Reading a nanobody interface on an arginine-rich zinc finger protein

The target is a zinc finger protein from Umezawaea endophytica; the 70 residues shown may be only one domain of it. The binder is a nanobody (VHH) of 120 residues. Numbering is sequential along each chain shown, so antibody positions may differ from standard schemes.

Target sequence: MGVRPFRWFPAAGGRHAIPDELAMTDEGATLCGIEITVPRGRGTKSEWCWPTCATCDSRWRERERLSPPR
Starting binder sequence: QVQLQESGGGLVQAGGSLRLSCAASGRTDSTDAYAWFRQTPGKEREFVAAIFLDDGETLYADSVKGRLTISRGNAKNTVSLQMNVLKPDDTAVYYCAALVEDGYNLDHYWGQGTQVTVSS

Folding the sequences together gives this model.
């Protein structure tokens, strides 16, 4: 498997893909275009249940062009 | 990294039951929760259920509450999904996931998936 380019991040009621290199306090955007700042701390348990953003999933798959995330 | 292997999928008639199992191996010490997701062709993976390892709390998608139950298995690092009163809409590939939280990183490590098919 290659290097993981994105990770799942909670935003706007869903799980969105952001560049994996973004660290705490960094600014960036989800693959579907939501602007975010990585907060300090950790998310809530309810965020783990949030649905996967279809646009982010599709764009991640396109950019990996190989396999879905393991 | 954590490695996951699902089992227990199959074909069942509507109203029937199946029990899915997931065995975790490798680096399991960083895992915050185990979960089940499911996916039909052309759609995103849908959350089904999770069990958090720190306190045993369980969460379920509204569509499965009362019918599906996630639990830790008898063997260490095993999680199960008991599926009752199955409906054709439950037909999907079911994935076990290890949930790792790290700096607002909702990483999921996935198994290969097991097909569940519910016939009407």
């Amino acid at each position: 498997m290659g290097v993981r380019p994105f990770r799942w991040f909670p935003a706007a009621g869903g799980r969105h893909a952001i560049p994996d290199e973004l660290a705490m306090t960094d600014e960036g955007a989800t693959l579907c275009g939501i602007e975010i700042t990585v907060p300090r701390g950790r998310g809530t348990k309810s965020e783990w249940c949030w649905p996967t953003c279809a646009t982010c999933d599709s764009r991640w798959r396109e950019r990996e062009r190989l396999s879905p995330p393991r | 990294q954590v490695q996951l292997q699902e089992s227990g999928g199959g074909l069942v008639q509507a109203g029937g039951s199946l029990r899915l199992s997931c065995a975790a191996s490798g680096r399991t010490d960083s895992t915050d929760a185990y979960a089940w997701f499911r996916q039909t062709p052309g759609k995103e993976r849908e959350f089904v259920a999770a069990i958090f390892l720190d306190d045993g709390e369980t969460l379920y998608a509204d569509s499965v509450k009362g019918r599906l139950t996630i639990s830790r298995g008898n063997a260490k690092n095993t999680v199960s999904l008991q599926m009752n009163v199955l409906k054709p809409d439950d037909t999907a590939v079911y994935y076990c996931a290890a949930l790792v939280e790290d700096g607002y990183n909702l990483d999921h490590y996935w198994g290969q998936g097991t097909q569940v098919t519910v016939s009407s």

The modelled site has two characters. Much of it is basic: Arg4, Arg7, Arg15, Arg42, Lys45 and Arg70 all lie within reach of the binder. Between these charges are greasier surfaces, chiefly Trp8, Pro10, Trp48 and Cys49. The starting nanobody addresses both. In CDR2, Asp54, Asp55 and Glu57 form salt bridges with Lys45, while Phe52 rests on Lys45 and Trp48. In CDR3, Glu101 pairs with Arg42, Asp107 pairs with Arg4, and Leu106 sits among Trp8, Pro10, Arg15 and Trp48.

No experiment stands behind what follows: the structures and the effects on binding are all computed. Each mutant is compared with the reference, meaning the best design so far.

1. The first mutant carries Y104F + L106D, both in CDR3. It is predicted to weaken binding, and the starting design stays the reference. In the reference, the Tyr104 side chain hydrogen-bonds to the backbone of Arg42 and lies against Phe9, Pro10 and Pro39, while Leu106 occupies its largely greasy pocket. The model finds no reliable placement for the mutant, so new contacts cannot be read. A likely reason is that a charged aspartate is poorly suited to Leu106's surroundings, but the two mutations are not separated.

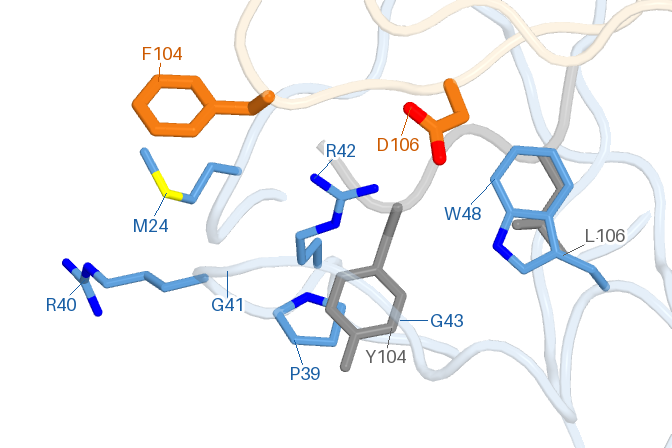
Y104F + L106D laid onto the earlier design's pose, near target residues Arg42, Gly43 and Trp48; the old side chains are gray, the new ones orange and the target's residues blue. Dashes in these pictures mark polar contacts in a single prediction; the text follows the consensus of the predictions, so the two can differ.

2. The next mutant carries E101Y, in CDR3. The predicted effect is positive, and it becomes the reference. Glu101 forms a salt bridge with Arg42 and touches Trp48. Tyr101 gives up that salt bridge, but lies against Pro10, Arg42 and Trp48, and its backbone hydrogen-bonds to Arg42. The whole pose shifts, with small gains and losses elsewhere. The broad aromatic ring probably suits this mixed surface better than a small charged group does.

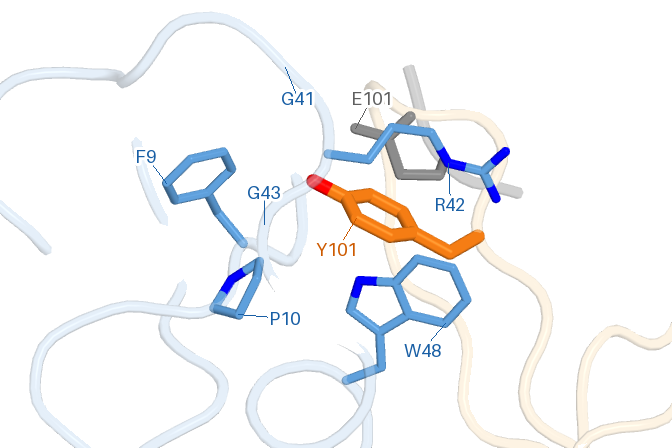
E101Y beside target residues Pro10, Arg42 and Trp48.

3. This mutant combines D54E in CDR2 with Y101R in CDR3. It is predicted to weaken binding, so the reference stands. Asp54 forms a salt bridge with Lys45, and Tyr101 makes the contacts just described. The mutant has no trustworthy modelled pose. Glutamate keeps the negative charge at 54, whereas arginine at 101 brings a positive charge towards Arg42; that repulsion may be the larger problem, though the pair is tested only together.

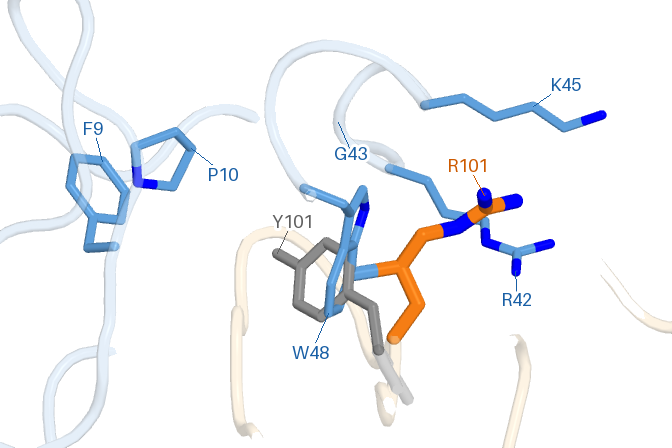
Y101R beside target residues Pro10, Arg42 and Trp48.

4. Here the mutation is A50P, in CDR2. The predicted effect is negative, and the reference is kept. Ala50 makes only marginal contact with Cys49, and the model cannot place the mutant dependably. Proline is bulkier than alanine and may fit poorly at this spot, but the contacts themselves do not explain the result.

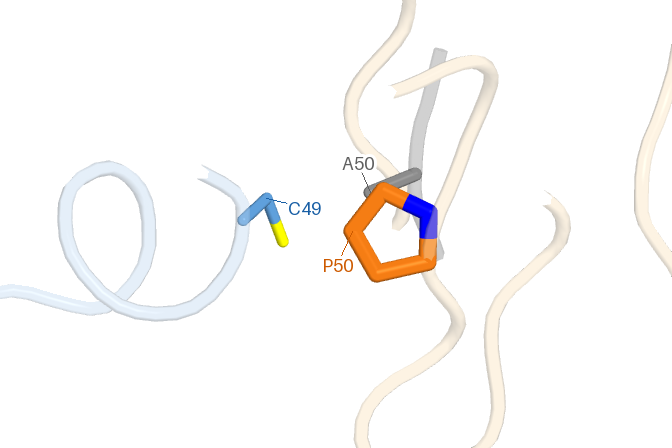
A50P beside target residue Cys49.

5. This mutant carries Y104R + N105S, neighbours in CDR3. It is predicted to strengthen binding and becomes the reference. In the shifted pose, the Tyr104 side chain hydrogen-bonds to Asp20 and touches Arg7. Arg104 keeps a hydrogen bond to the backbone of Asp20 and adds a salt bridge with that residue, although it also sits near the like-charged Arg7. Ser105 keeps its predecessor's hydrogen bond to the backbone of Trp8 and gains one to Arg4. Asp32, in CDR1, loses its salt bridge with Arg42. The opposite charges of Arg104 and Asp20 plausibly help, but the share due to each mutation is unknown.

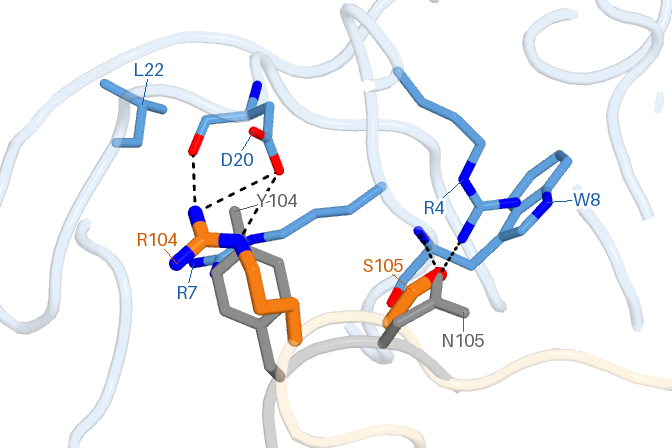
Y104R + N105S beside target residues Arg4, Arg7, Trp8 and Asp20.

6. The mutant D55L + D107Y changes one acid in CDR2 and one in CDR3. Binding is predicted to weaken, and the reference is unchanged. Asp55 forms a salt bridge with Lys45; Leu55 finds no lasting partner. Asp107 forms salt bridges with Arg4 and Arg70; Tyr107 only rests against Arg70. Both mutations remove a negative charge facing basic residues, which is the probable cost, though the model does not divide it between them.

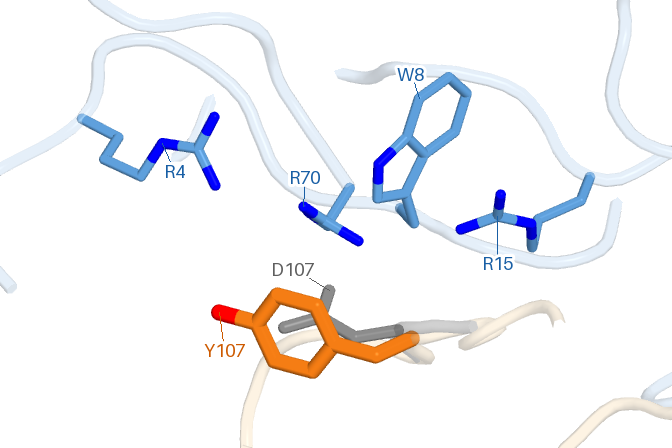
D107Y beside target residues Arg4 and Arg70.

7. This mutant carries R104G + S105N, in CDR3. The predicted effect is negative, and the reference holds its place. Gly104 has no side chain with which to reach Asp20, so the salt bridge and hydrogen bond there disappear, leaving a backbone hydrogen bond to Arg7. Asn105 retains the hydrogen bond to the backbone of Trp8 but loses the one to Arg4. The missing charge pair with Asp20 is a reasonable explanation, with the contribution of Asn105 unresolved.

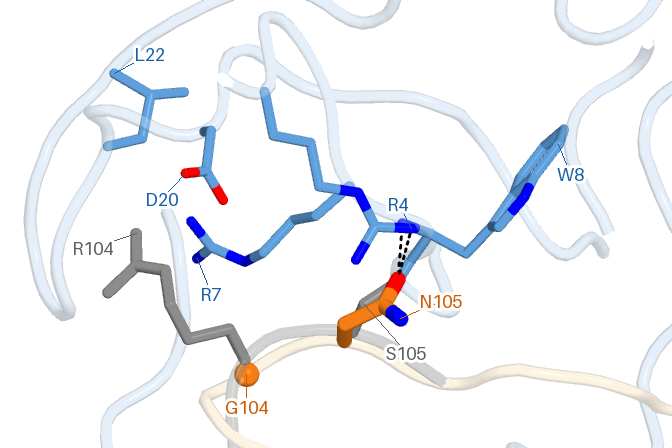
R104G + S105N beside target residues Arg4, Arg7 and Asp20.

8. The mutation L99I, in CDR3, is next. It is predicted to leave binding about the same, and the reference is retained. Leu99 lies against Trp48; Ile99 touches both Trp48 and Cys49. Elsewhere, Phe52 loses its contact with Trp48 and Tyr109 its contacts with Arg70, while the His108 side chain gains a hydrogen bond to the backbone of Trp48. The two side chains are alike in size and greasiness, in keeping with a neutral result.

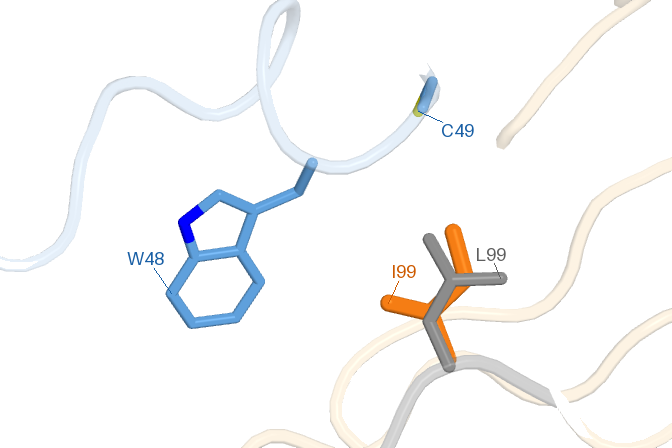
L99I beside target residues Trp48 and Cys49.

9. This mutant pairs L99F with H108D, both in CDR3. It is predicted to weaken binding by a wide margin, and the reference remains. Phe99 touches Arg15 as well as Trp48, and Asp108 forms a salt bridge with Arg15, so the local contacts look favorable and do not explain the result. The pose shifts, however: Phe52 loses Cys49, Leu59 loses Ser46, and Ser105 loses its hydrogen bond to the backbone of Trp8. Neither mutation can be singled out.

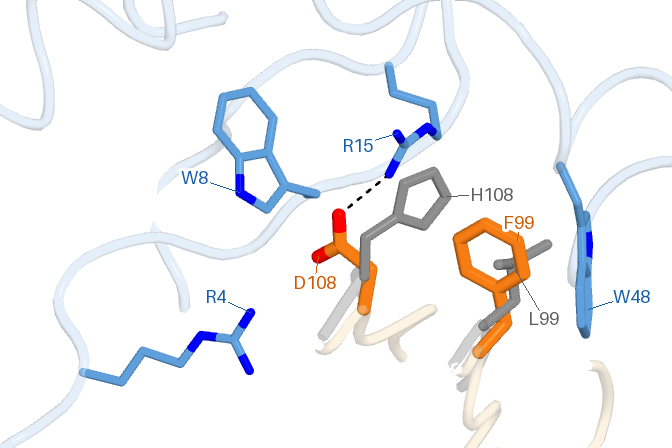
L99F + H108D, with the old binder laid onto the new pose, near target residues Trp8, Arg15 and Trp48.

10. The mutation here is L106I, at the centre of CDR3's contact. Predicted binding is essentially unchanged, and the reference is not replaced. Ile106 keeps the paired backbone hydrogen bonding with Trp8, the backbone hydrogen bond to Arg15, and the contacts with Pro10 and Trp48; it gives up side-chain contact with Arg15. One greasy side chain replaces another of the same size, which probably accounts for the tolerance.

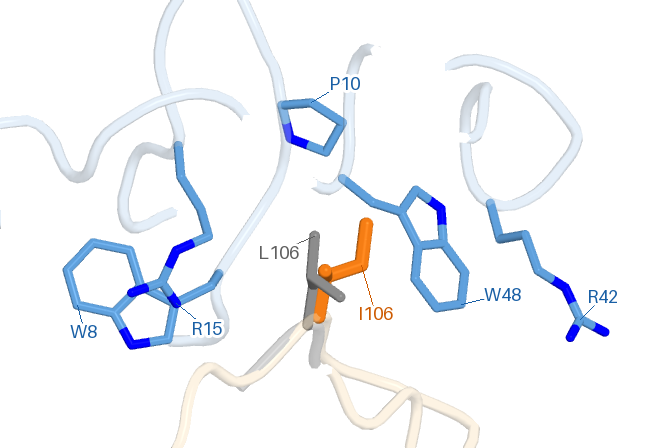
L106I beside target residues Trp8, Pro10, Arg15 and Trp48.

11. This mutant joins T31I in CDR1 to D102E in CDR3. It is predicted to strengthen binding and becomes the reference. Neither new side chain has a steady target contact; Thr31 has none beforehand, and Asp102 only grazes Arg4. Arg104 now lies against Arg7, and the backbones of His108 and Arg70 hydrogen-bond, while Ser105 loses its hydrogen bond to Arg4. These contacts do not clearly explain the gain, nor show which mutation matters.

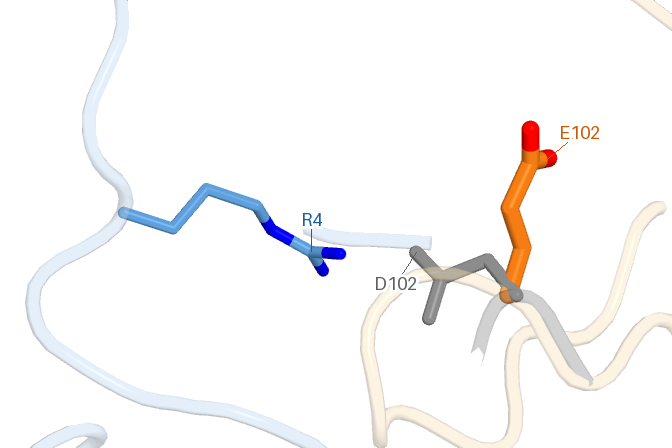
D102E beside target residue Arg4.

12. The mutation Y109R lies near the end of CDR3. The predicted effect is negative, leaving the reference in place. Tyr109 hydrogen-bonds to Arg70 and lies against it; Arg109 has no steady contact. Asp107 also loses its salt bridge with Arg70, and His108 its backbone hydrogen bonding there. Placing one arginine opposite another likely causes repulsion.

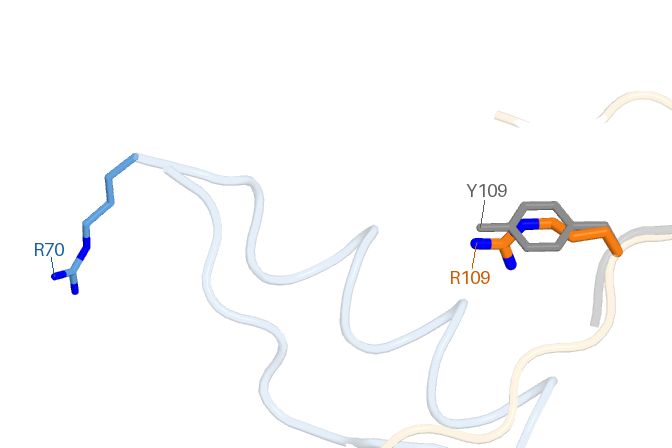
Y109R beside target residue Arg70.

13. The mutation F52Y, in CDR2, follows. It is predicted to weaken binding, and the reference carries on. Phe52 rests on Lys45, Trp48 and Cys49. Tyr52 keeps the first two and adds a side-chain hydrogen bond to the backbone of Lys45, but loses Cys49. The extra polar group may not repay what it costs at a largely greasy contact.

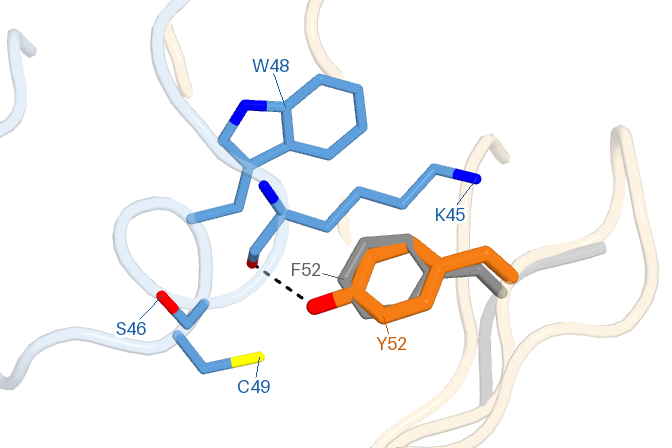
F52Y beside target residues Lys45, Trp48 and Cys49.

14. L99I is made again, now on the reference that contains Ile31 and Glu102. The predicted effect is positive, and this mutant becomes the reference. As before, isoleucine touches Cys49 as well as Trp48. This time Phe52 keeps its contact with Trp48, the backbone of Tyr101 hydrogen-bonds to Arg42, and Leu106 regains Trp8. The value of Ile99 therefore seems to depend on the surrounding design.

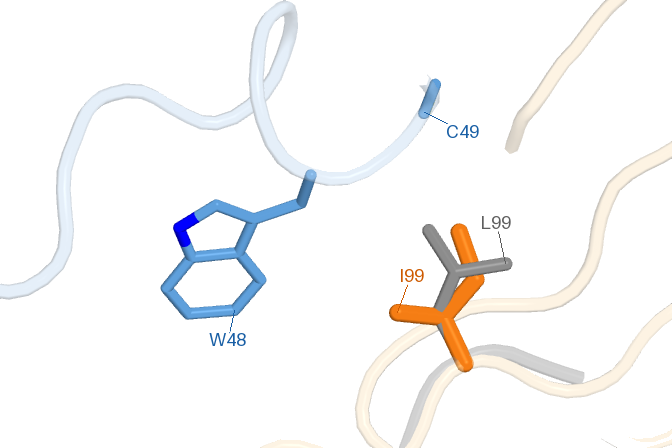
L99I beside target residues Trp48 and Cys49, in the design containing Ile31 and Glu102.

15. This mutant carries F52W in CDR2 and L106D in CDR3. It is predicted to weaken binding severely, and the reference stays. No dependable pose emerges. Leu106 is in contact with Trp8, Pro10, Arg15 and Trp48, and a charged aspartate is again likely to be unwelcome among them. Whether the larger Trp52 adds to the harm cannot be told.

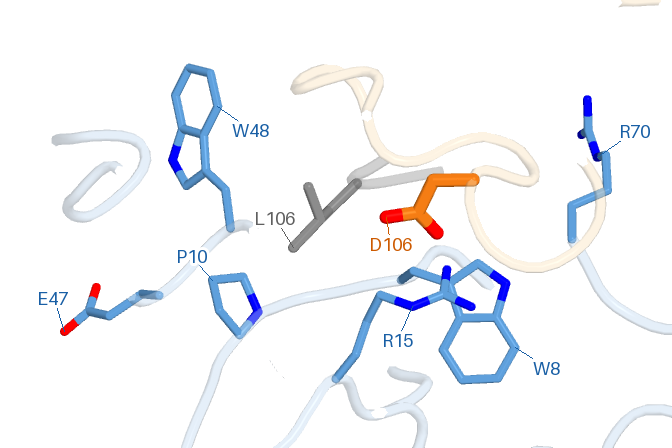
L106D laid onto the earlier design's pose, near target residues Trp8, Pro10, Arg15 and Trp48.

16. The mutant G103D + L106Q alters two CDR3 positions. Its predicted effect is strongly negative, and the reference is kept. Gly103 offers a backbone hydrogen bond to Arg42, which Asp103 lacks. Gln106 merely skims Trp8, losing Leu106's other contacts. The pose shifts, and Ile99 loses Cys49. A polar side chain probably serves poorly in Leu106's place, though Asp103 may share the blame.

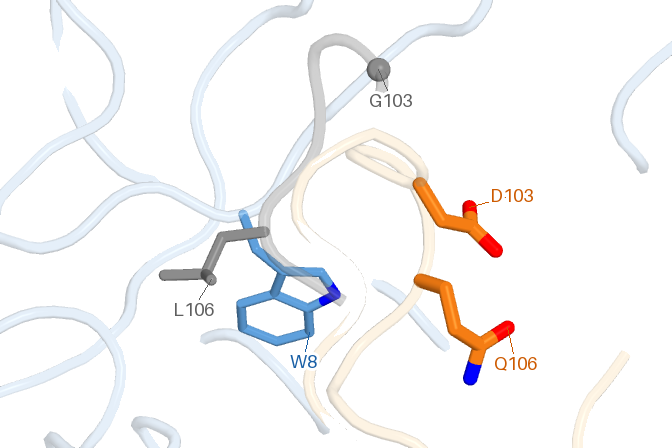
G103D + L106Q, with the old binder laid onto the new pose, near target residue Trp8.

The overall best design is the mutant from paragraph 14. It differs from the start by T31I, L99I, E101Y, D102E, Y104R and N105S, is predicted to bind far better, and has a confidently modelled interface.

Final binder sequence: QVQLQESGGGLVQAGGSLRLSCAASGRTDSIDAYAWFRQTPGKEREFVAAIFLDDGETLYADSVKGRLTISRGNAKNTVSLQMNVLKPDDTAVYYCAAIVYEGRSLDHYWGQGTQVTVSS

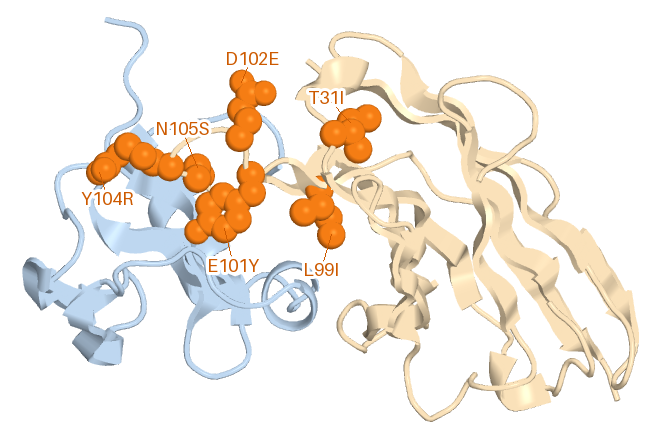
The whole final complex, with the target pale blue, the binder pale orange, and the side chains that differ from the start shown as orange spheres.

What this target wants from a binder

The predictions favor a greasy core surrounded by well-placed charge. Position 106 carries the centre: leucine and isoleucine serve about equally, while every mutant with aspartate or glutamine there fares worse, always alongside a second mutation. Position 52 favors phenylalanine over tyrosine; tryptophan is tested only together with L106D. Position 99 suits a compact greasy side chain, with isoleucine helping in one context and neutral in another.

Around this core, the target's basic residues call for acids. Asp54, Asp55 and Glu57 face Lys45, and Asp107 faces Arg4. Removing the acids at 55 and 107 together is unfavorable, though neither loss is tested alone. Acid is not always the best answer to arginine, however: at position 101, beside Arg42 and Trp48, tyrosine is predicted to do better than glutamate. Tyrosine is also preferred to arginine at 109, facing Arg70. Arginine appears useful at 104, where it can reach the acidic Asp20, although its partner mutations leave some doubt.

The predictions advise against polar or charged side chains at 106, added positive charge facing Arg42 or Arg70, and proline at 50. They also caution that a new local contact, even a salt bridge, does not guarantee a better design if the rest of the interface shifts.